# Nanobody variants against an ArsR/SmtB family transcription factor

The target is an ArsR/SmtB family transcription factor from the Rhizobium/Agrobacterium group.

Target sequence: MRLDGQTISNAATLLSAMENPKRLVILQILLEGEMPVGQLSQKVGLSQSALSQHLSKLRSAKLVQTRRDAQTIYYFSHSEAVRRLLATLEEIFVERPAVRLSNSVQ

Starting nanobody, numbered sequentially along the chain: QGQLVESGGGLVQPGGSLRLSCADAGDNFEFYAMAWYRQAPGKERELVARIFASGGIKYADFVKGRFTISRDNAKSTLYLQMNSLKPEDTAMYYCARFVFLVPETDYWGQGTRVTVSA

Co-folded model of the target and the binder:
């Protein structure tokens, strides 16, 4: 594996955009399908202005994209990197030992 | 929105084998962590095996060596191969699908019954 300055910078940018609890949830939702901002705001429990700030950070990092349909803007994510990282985080935290088998059911 | 439909349960003698299937009619099957759970009468639902979207697999301690979880993403189907079945394995077996960080979207099948008796 070869690491250069651009590769390290790209990785750091990705992680910086993801390191917020709400942004992790937003990304997970948007990987499953597109969603208009109003619906997303309700689903993550944020005001639309607070959500807009998070989406701006994600958009600047190129982790989410938009689609317009008339006056409605839909957000979505097709980031393979985010998908793989979230899957890895799930395995790390849900797979914790200690026979907590029912904790992952709910 | 998906729907999980289990099949393959039935009556089998001790030492026998069954293969359970769980078809997911929804999209993005490969994106979900999936699992088999079981519930015997009077007992709480317990994990049998889990397969993560990453490909990682976890088995409950009581399963070790006897059951194998697998998935076929092309067919959107989860499997549980159960060998060396014991009467203690008698339970309703449920397929479950999970979305990391969004637990309100977790989804469960209706279950398929497995009975192990002479």
């Amino acid at each position: 594996m070869r690491l250069d300055g651009q590769t390290i910078s790209n990785a750091a940018t990705l992680l910086s955009a993801m390191e917020n609890p709400k942004r992790l949830v937003i990304l997970q939702i948007l990987l499953e399908g597109e969603m208009p901002v109003g619906q997303l705001s309700q689903k993550v429990g944020l005001s639309q202005s607070a959500l807009s700030q998070h989406l701006s950070k994600l958009r600047s990092a190129k982790l989410v994209q938009t689609r317009r349909d008339a006056q409605t803007i839909y957000y979505f994510s097709h980031s393979e990197a985010v998908r793989r990282l979230l899957a890895t985080l799930e395995e790390i935290f849900v797979e914790r030992p200690a026979v907590r088998l029912s904790n992952s059911v709910q | 929105q998906g729907q999980l439909v289990e099949s393959g349960g039935g009556l089998v003698q001790p030492g026998g084998s069954l293969r359970l299937s769980c078809a997911d009619a929804g999209d993005n099957f490969e994106f979900y962590a999936m699992a088999w759970y079981r519930q015997a009468p009077g007992k709480e639902r317990e994990l049998v095996a889990r397969i993560f979207a990453s490909g990682g697999i976890k088995y409950a301690d009581f399963v070790k060596g006897r059951f194998t979880i697998s998935r076929d993403n092309a067919k959107s189907t989860l499997y549980l191969q159960m060998n060396s079945l014991k009467p203690e394995d008698t339970a309703m077996y449920y397929c479950a699908r999970f979305v990391f960080l969004v637990p309100e979207t977790d989804y469960w099948g209706q279950g398929t019954r497995v009975t192990v008796s002479a």

All structures and binding effects described here are computed, not measured.

## CDR1 and the edge of CDR2

K58Y replaces a CDR2 lysine that only grazes the target loop from V94 to P97. For this variant, the interface is predicted to bind no differently, and K58 stays. The tyrosine rests on target R96, but the pose shifts and binder W108 leaves target V105, so the changes may cancel.

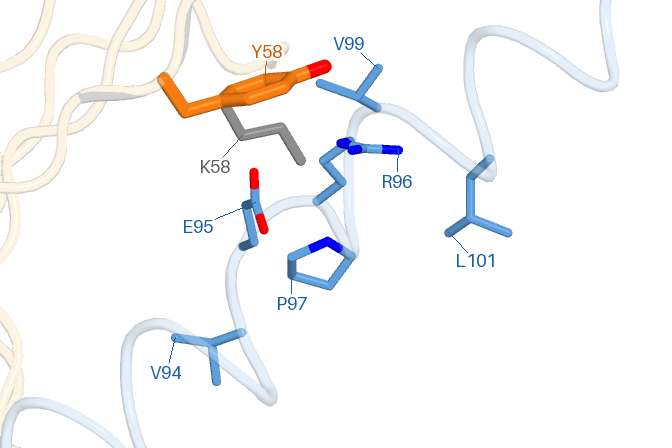
K58Y beside target V94 to P97, with the old side chain in gray, the new one in orange and target residues in blue. These views use one predicted model apiece and draw its polar contacts as dashes; the text goes by what most predictions agree on, which may be fewer bonds.

F31S removes a CDR1 ring that lies against target L31, E32 and R83. Our model estimates that binding does not change, so F31 stays. Serine only brushes E32 and R83, while binder E104 gains a salt bridge to target K43. Either the ring contributes little or the new bridge compensates.

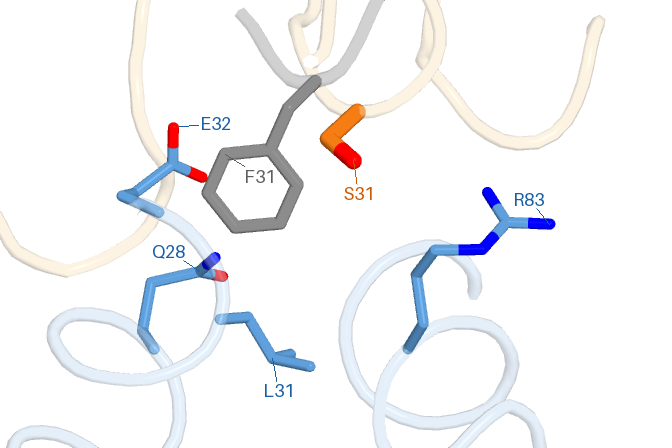
F31S with target Q28, L31, E32 and R83.

A33W puts tryptophan in place of a CDR1 alanine that lightly touches target E90. The predicted outcome, compared with the starting design, is a large loss. The variant has no reliable pose, plausibly because the indole needs more room than this site offers.

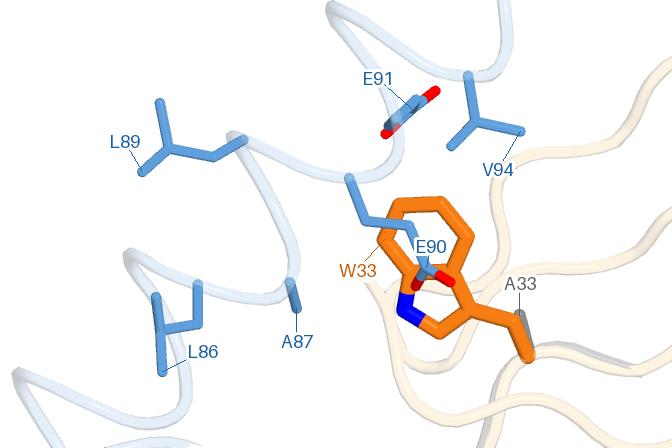
A33W laid onto the earlier design's pose, near target L89, E90, E91 and V94.

A33I exchanges the same alanine beside target E90 for a branched side chain. With it in place, the target is predicted to be engaged less well than by the starting design. The pose is again uncertain, but both replacements suggest a preference for a small residue, and A33 stays.

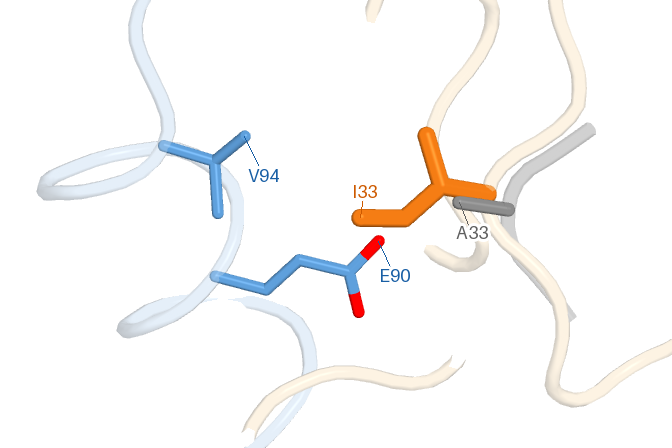
A33I with target E90 and V94.

Y32L changes a CDR1 tyrosine in marginal contact with target E32. This binder should hold the target about as avidly as the starting design, and the replacement is not kept. Leucine's contact is equally marginal. The pose shifts and binder F31 leaves target L31 and E32, again suggesting that those contacts are dispensable.

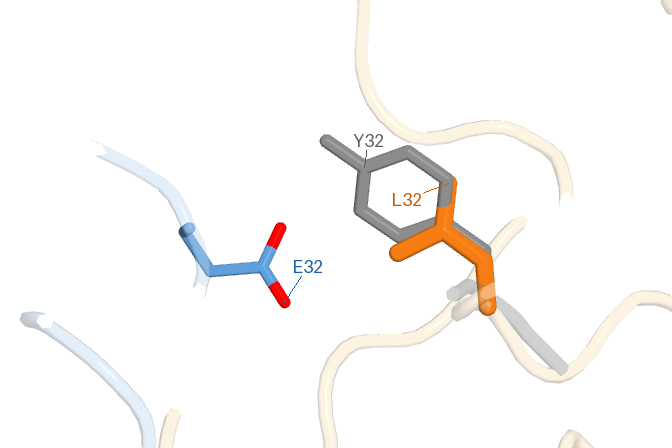
Y32L with target E32.

## The CDR3 loop

F100L changes a ring that sits against target L89, E90 and V94. Its modelled effect on binding, relative to the starting design, is to reduce it sharply. No dependable pose emerges, but leucine probably cannot cover the surface that a broad, flat ring does.

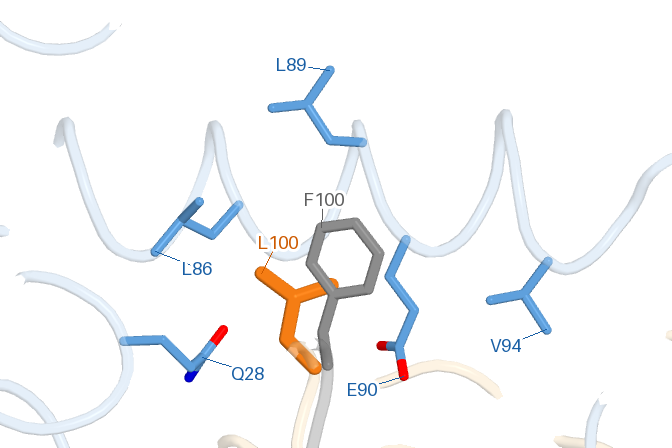
F100L laid onto the earlier design's pose, near target L86, L89, E90 and V94.

L101V shortens the side chain that meets L24 and V25 on a target helix. For this variant, the interface is predicted to bind far worse. Its contacts cannot be assigned with confidence. Since valine is also hydrophobic, the likely problem is reach or shape.

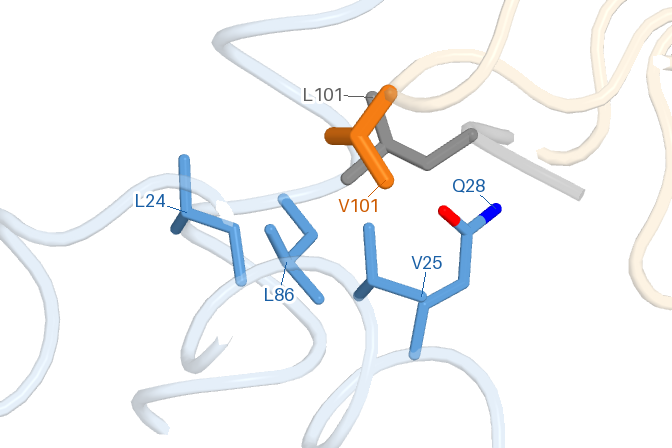
L101V with target L24, V25, Q28 and L86.

P103L replaces a proline that has no consistent contact with the target. Our model estimates that it greatly diminishes binding, and gives no trustworthy pose. Proline restricts the backbone, so it may hold the loop in the shape that presents binder F100 and L101.

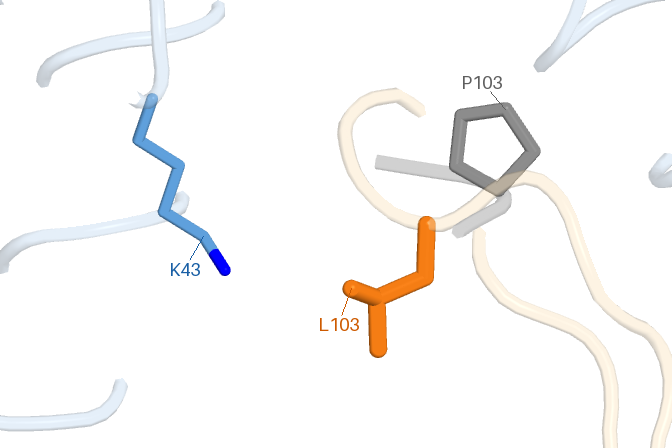
P103L with target K43.

V99K puts a positive charge where valine lies against target Q28 and E32. The computed outcome is a large loss, so the starting design remains the best design so far. The variant cannot be placed reliably. Although lysine could in principle pair with E32, it may be too long, or too costly to bury, at a site that suits compact valine.

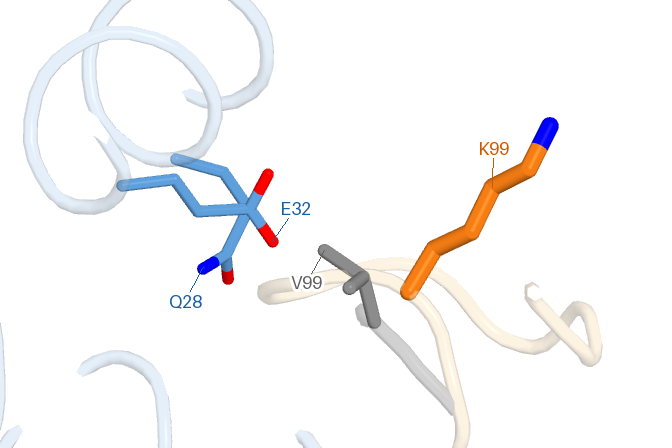
V99K laid onto the earlier design's pose, near target Q28 and E32.

## CDR2 and the far end of CDR3

S54T adds a methyl group to a CDR2 serine that touches target A87 and hydrogen bonds to target E91. With it in place, the target is predicted to be engaged better, and S54T is carried forward. Threonine keeps both contacts. Binder R50 gains a hydrogen bond to the backbone of target V94, while binder F52 and W108 lose target V94 and V105, respectively. The methyl may fit more snugly against A87 or help orient the hydroxyl.

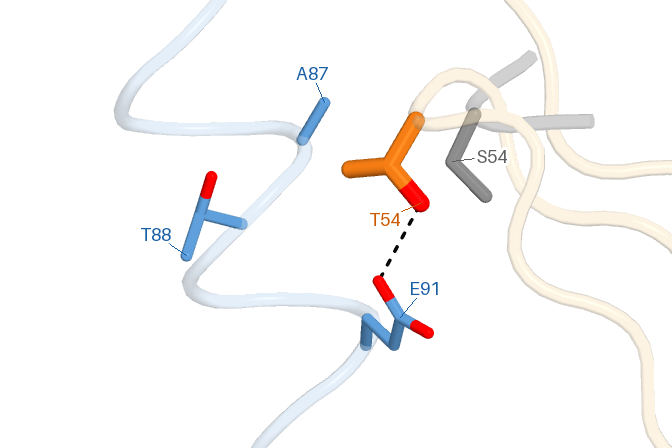
S54T with target A87, T88 and E91.

F52R changes a CDR2 ring lying across target E90 and E91. This binder is expected to hold the target far less avidly than the best design so far, and F52 stays. There is no reliable pose. The ring probably covers the nonpolar stems of the glutamates, a role that an opposite charge alone would not fill.

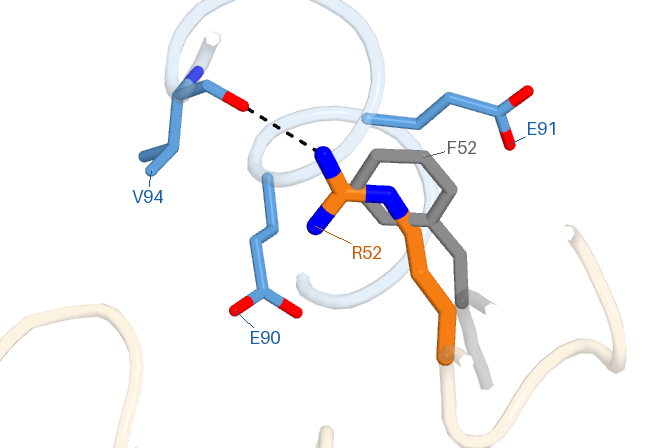
F52R with target E90, E91 and V94.

D106N neutralizes a CDR3 aspartate that forms a salt bridge with target R96. In the prediction it does essentially nothing to binding, and it is not kept. N106 makes a backbone hydrogen bond to target S102, and binder R50 and F98 settle against target P97. These contacts may offset the lost bridge.

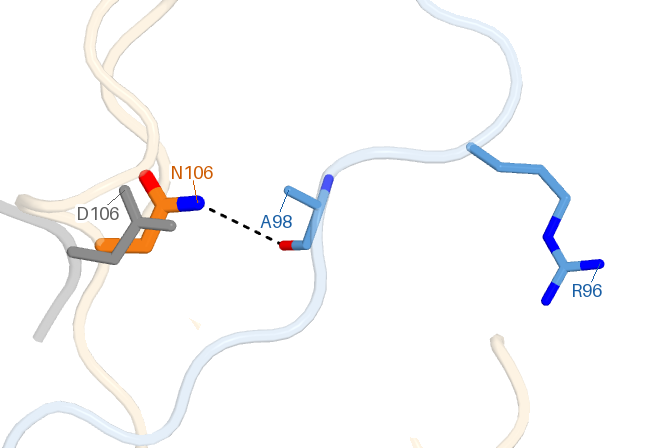
D106N with target R96 and A98.

T105K replaces a CDR3 threonine that skims target K43. For this variant, the interface is predicted to bind far better, and the best design so far becomes S54T+T105K. The lysine makes only glancing contact with target E32, too little to explain so large a gain. Longer-range attraction to that glutamate is one possibility.

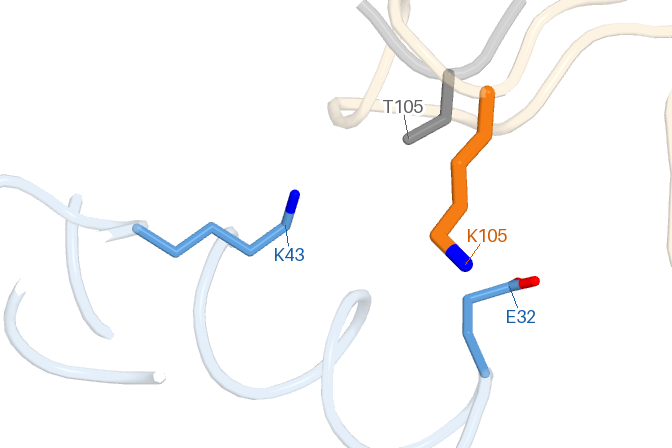
T105K with target E32 and K43.

## The target helix and loop from L86 to P97

F100L is now made in S54T+T105K, where the ring contacts target L86, L89, E90 and V94. Our model estimates that it strongly diminishes binding, so F100 stays. Leucine keeps L86 and E90 but loses L89 and V94, supporting the idea that it is too small to span the patch.

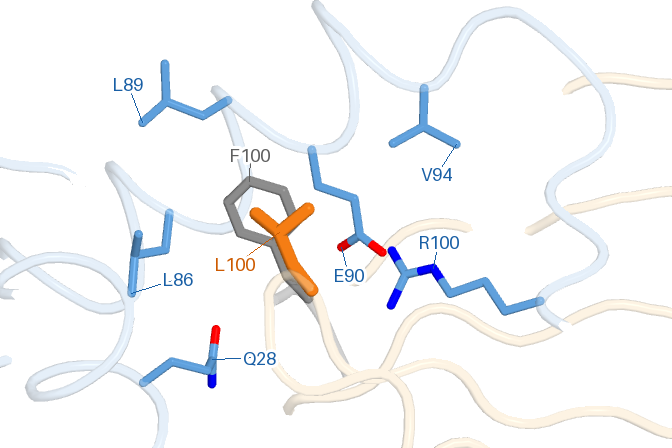
F100L with target Q28, L86, L89, E90 and V94.

R50K changes a CDR2 arginine that here hydrogen bonds to the backbone of target E95 and leans on target P97. Compared with the best design so far, the predicted outcome is a wash, and lysine is not adopted. The pose shifts and K50 only brushes target V94, which suggests that the arginine's contacts bring little net benefit.

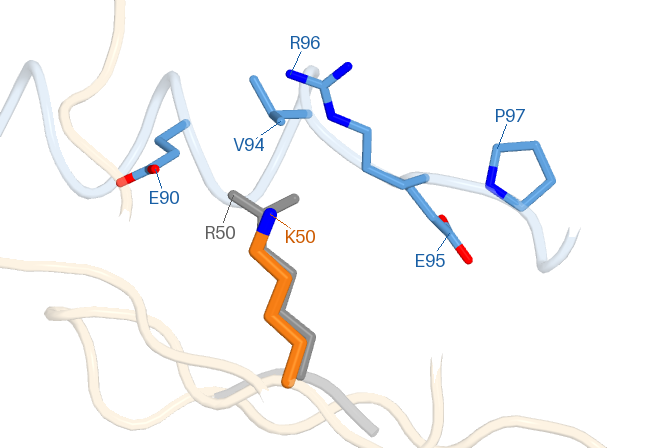
R50K with target E90 and V94 to P97.

F100M puts a flexible side chain in place of the ring on target L86, L89, E90 and V94. With methionine there, the target is predicted to be engaged far worse than by the best design so far, and F100 again stays. Methionine reaches the same residues, so lost partners do not explain the result. Taken with F100L, it points to a need for the ring's rigid, flat shape.

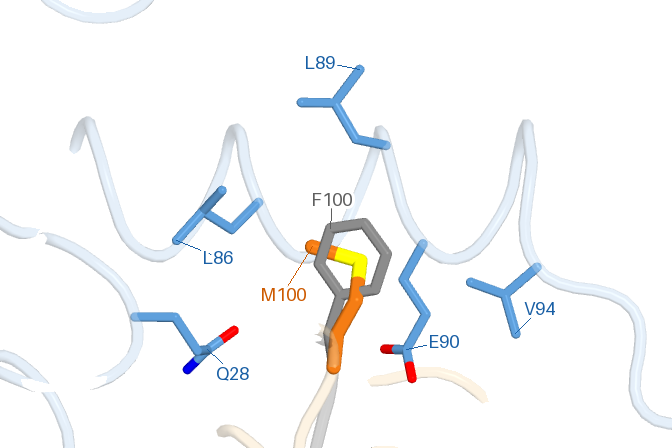
F100M with target Q28, L86, L89, E90 and V94.

F52N swaps the ring on target E90 and E91 for a small amide. This binder is expected to hold the target much less avidly than the best design so far, and it is set aside. The pose shifts, leaving asparagine in faint contact with E91. As with arginine, a polar group seems a poor substitute for the aromatic face.

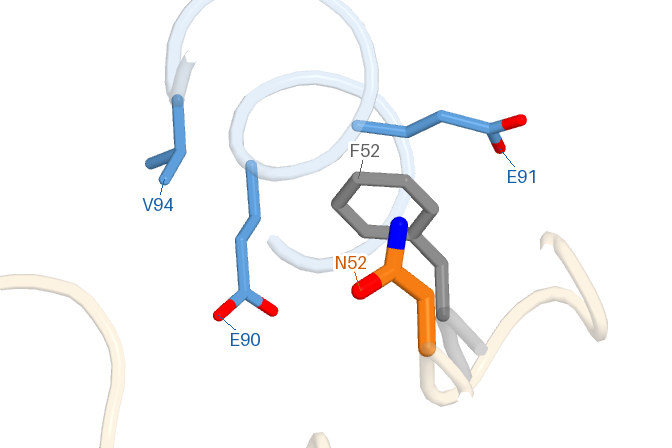
F52N with target E90, E91 and V94.

R50N shortens and neutralizes the residue that meets the target's E95 backbone and P97. Its modelled effect on binding is to improve it, and R50N is carried forward. Asparagine hydrogen bonds to target R96. Binder framework residues R45 and W108 gain contact with target V99, and binder K105 closes onto target E32. Removing a long, positive side chain near R96, which R50K does not do, may let the target loop lie closer.

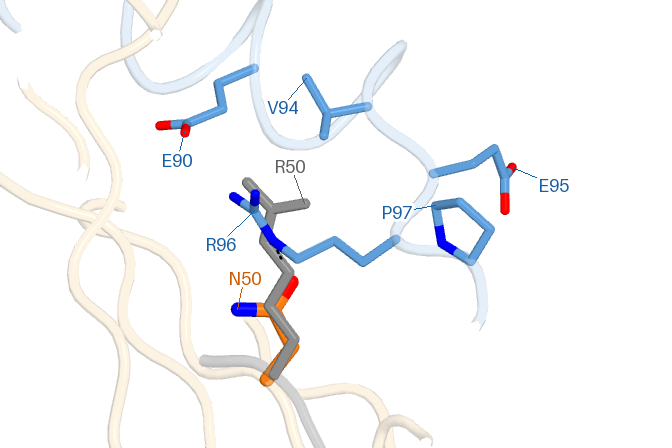
R50N with target E90 and V94 to P97.

T54S removes the methyl from the threonine that touches target A87 and hydrogen bonds to target E91. For this variant, the interface is predicted to bind far worse, so T54 stays. Serine keeps both contacts, but binder Y32 loses target E32 and binder R45 no longer lies against target V99. Meanwhile, binder N28 and K105 gain polar bonds to E32, and binder F31 meets target L31. These mixed changes do not clearly explain the loss, though both comparisons at this position favor threonine.

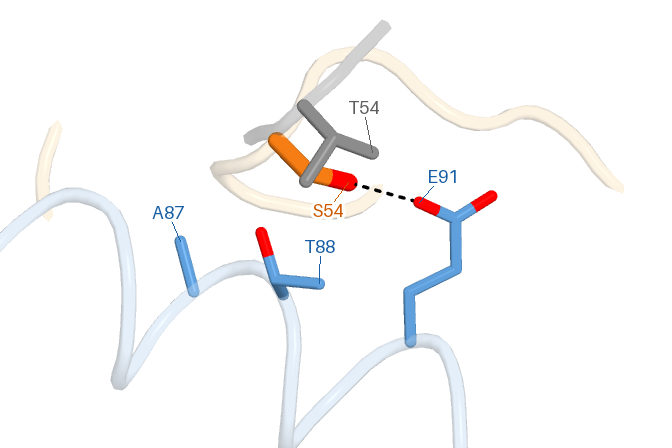
T54S with target A87, T88 and E91.

## The whole interface

The best design overall is R50N+S54T+T105K. It has a confidently modelled interface and is predicted to bind far better than the start.

Final sequence: QGQLVESGGGLVQPGGSLRLSCADAGDNFEFYAMAWYRQAPGKERELVANIFATGGIKYADFVKGRFTISRDNAKSTLYLQMNSLKPEDTAMYYCARFVFLVPEKDYWGQGTRVTVSA

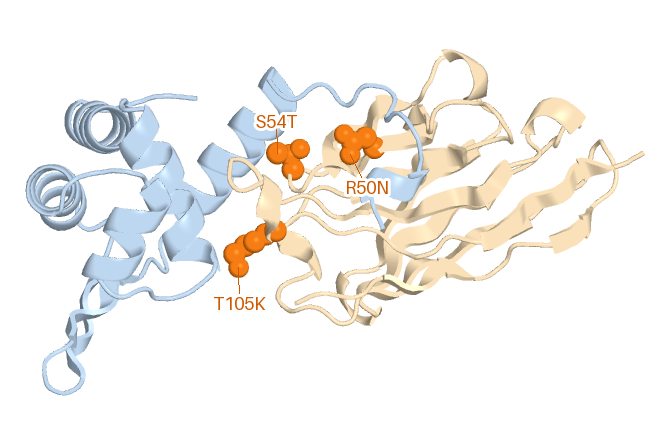
The final complex, with the target in pale blue, the binder in pale orange and the side chains of R50N+S54T+T105K as orange spheres.

The predictions favor a hydrophobic CDR3 set against the target's helices. That means compact V99 on target Q28 and E32, aromatic F100 across target L86, L89, E90 and V94, and L101 reaching target L24 and V25. Binder P103 probably supports the loop's shape, and lysine is preferred to threonine at 105, near target E32.

In CDR2, they favor aromatic F52 over target E90 and E91, threonine at 54 against target A87 and E91, and short, neutral N50 beside target R96. Binder positions 31, 32, 58 and 106 tolerate the replacements tried. The changes to avoid are adding bulk at 33, shortening L101, replacing P103 or the rings at 52 and 100, and putting a positive charge at 52 or 99 simply because a target glutamate is nearby.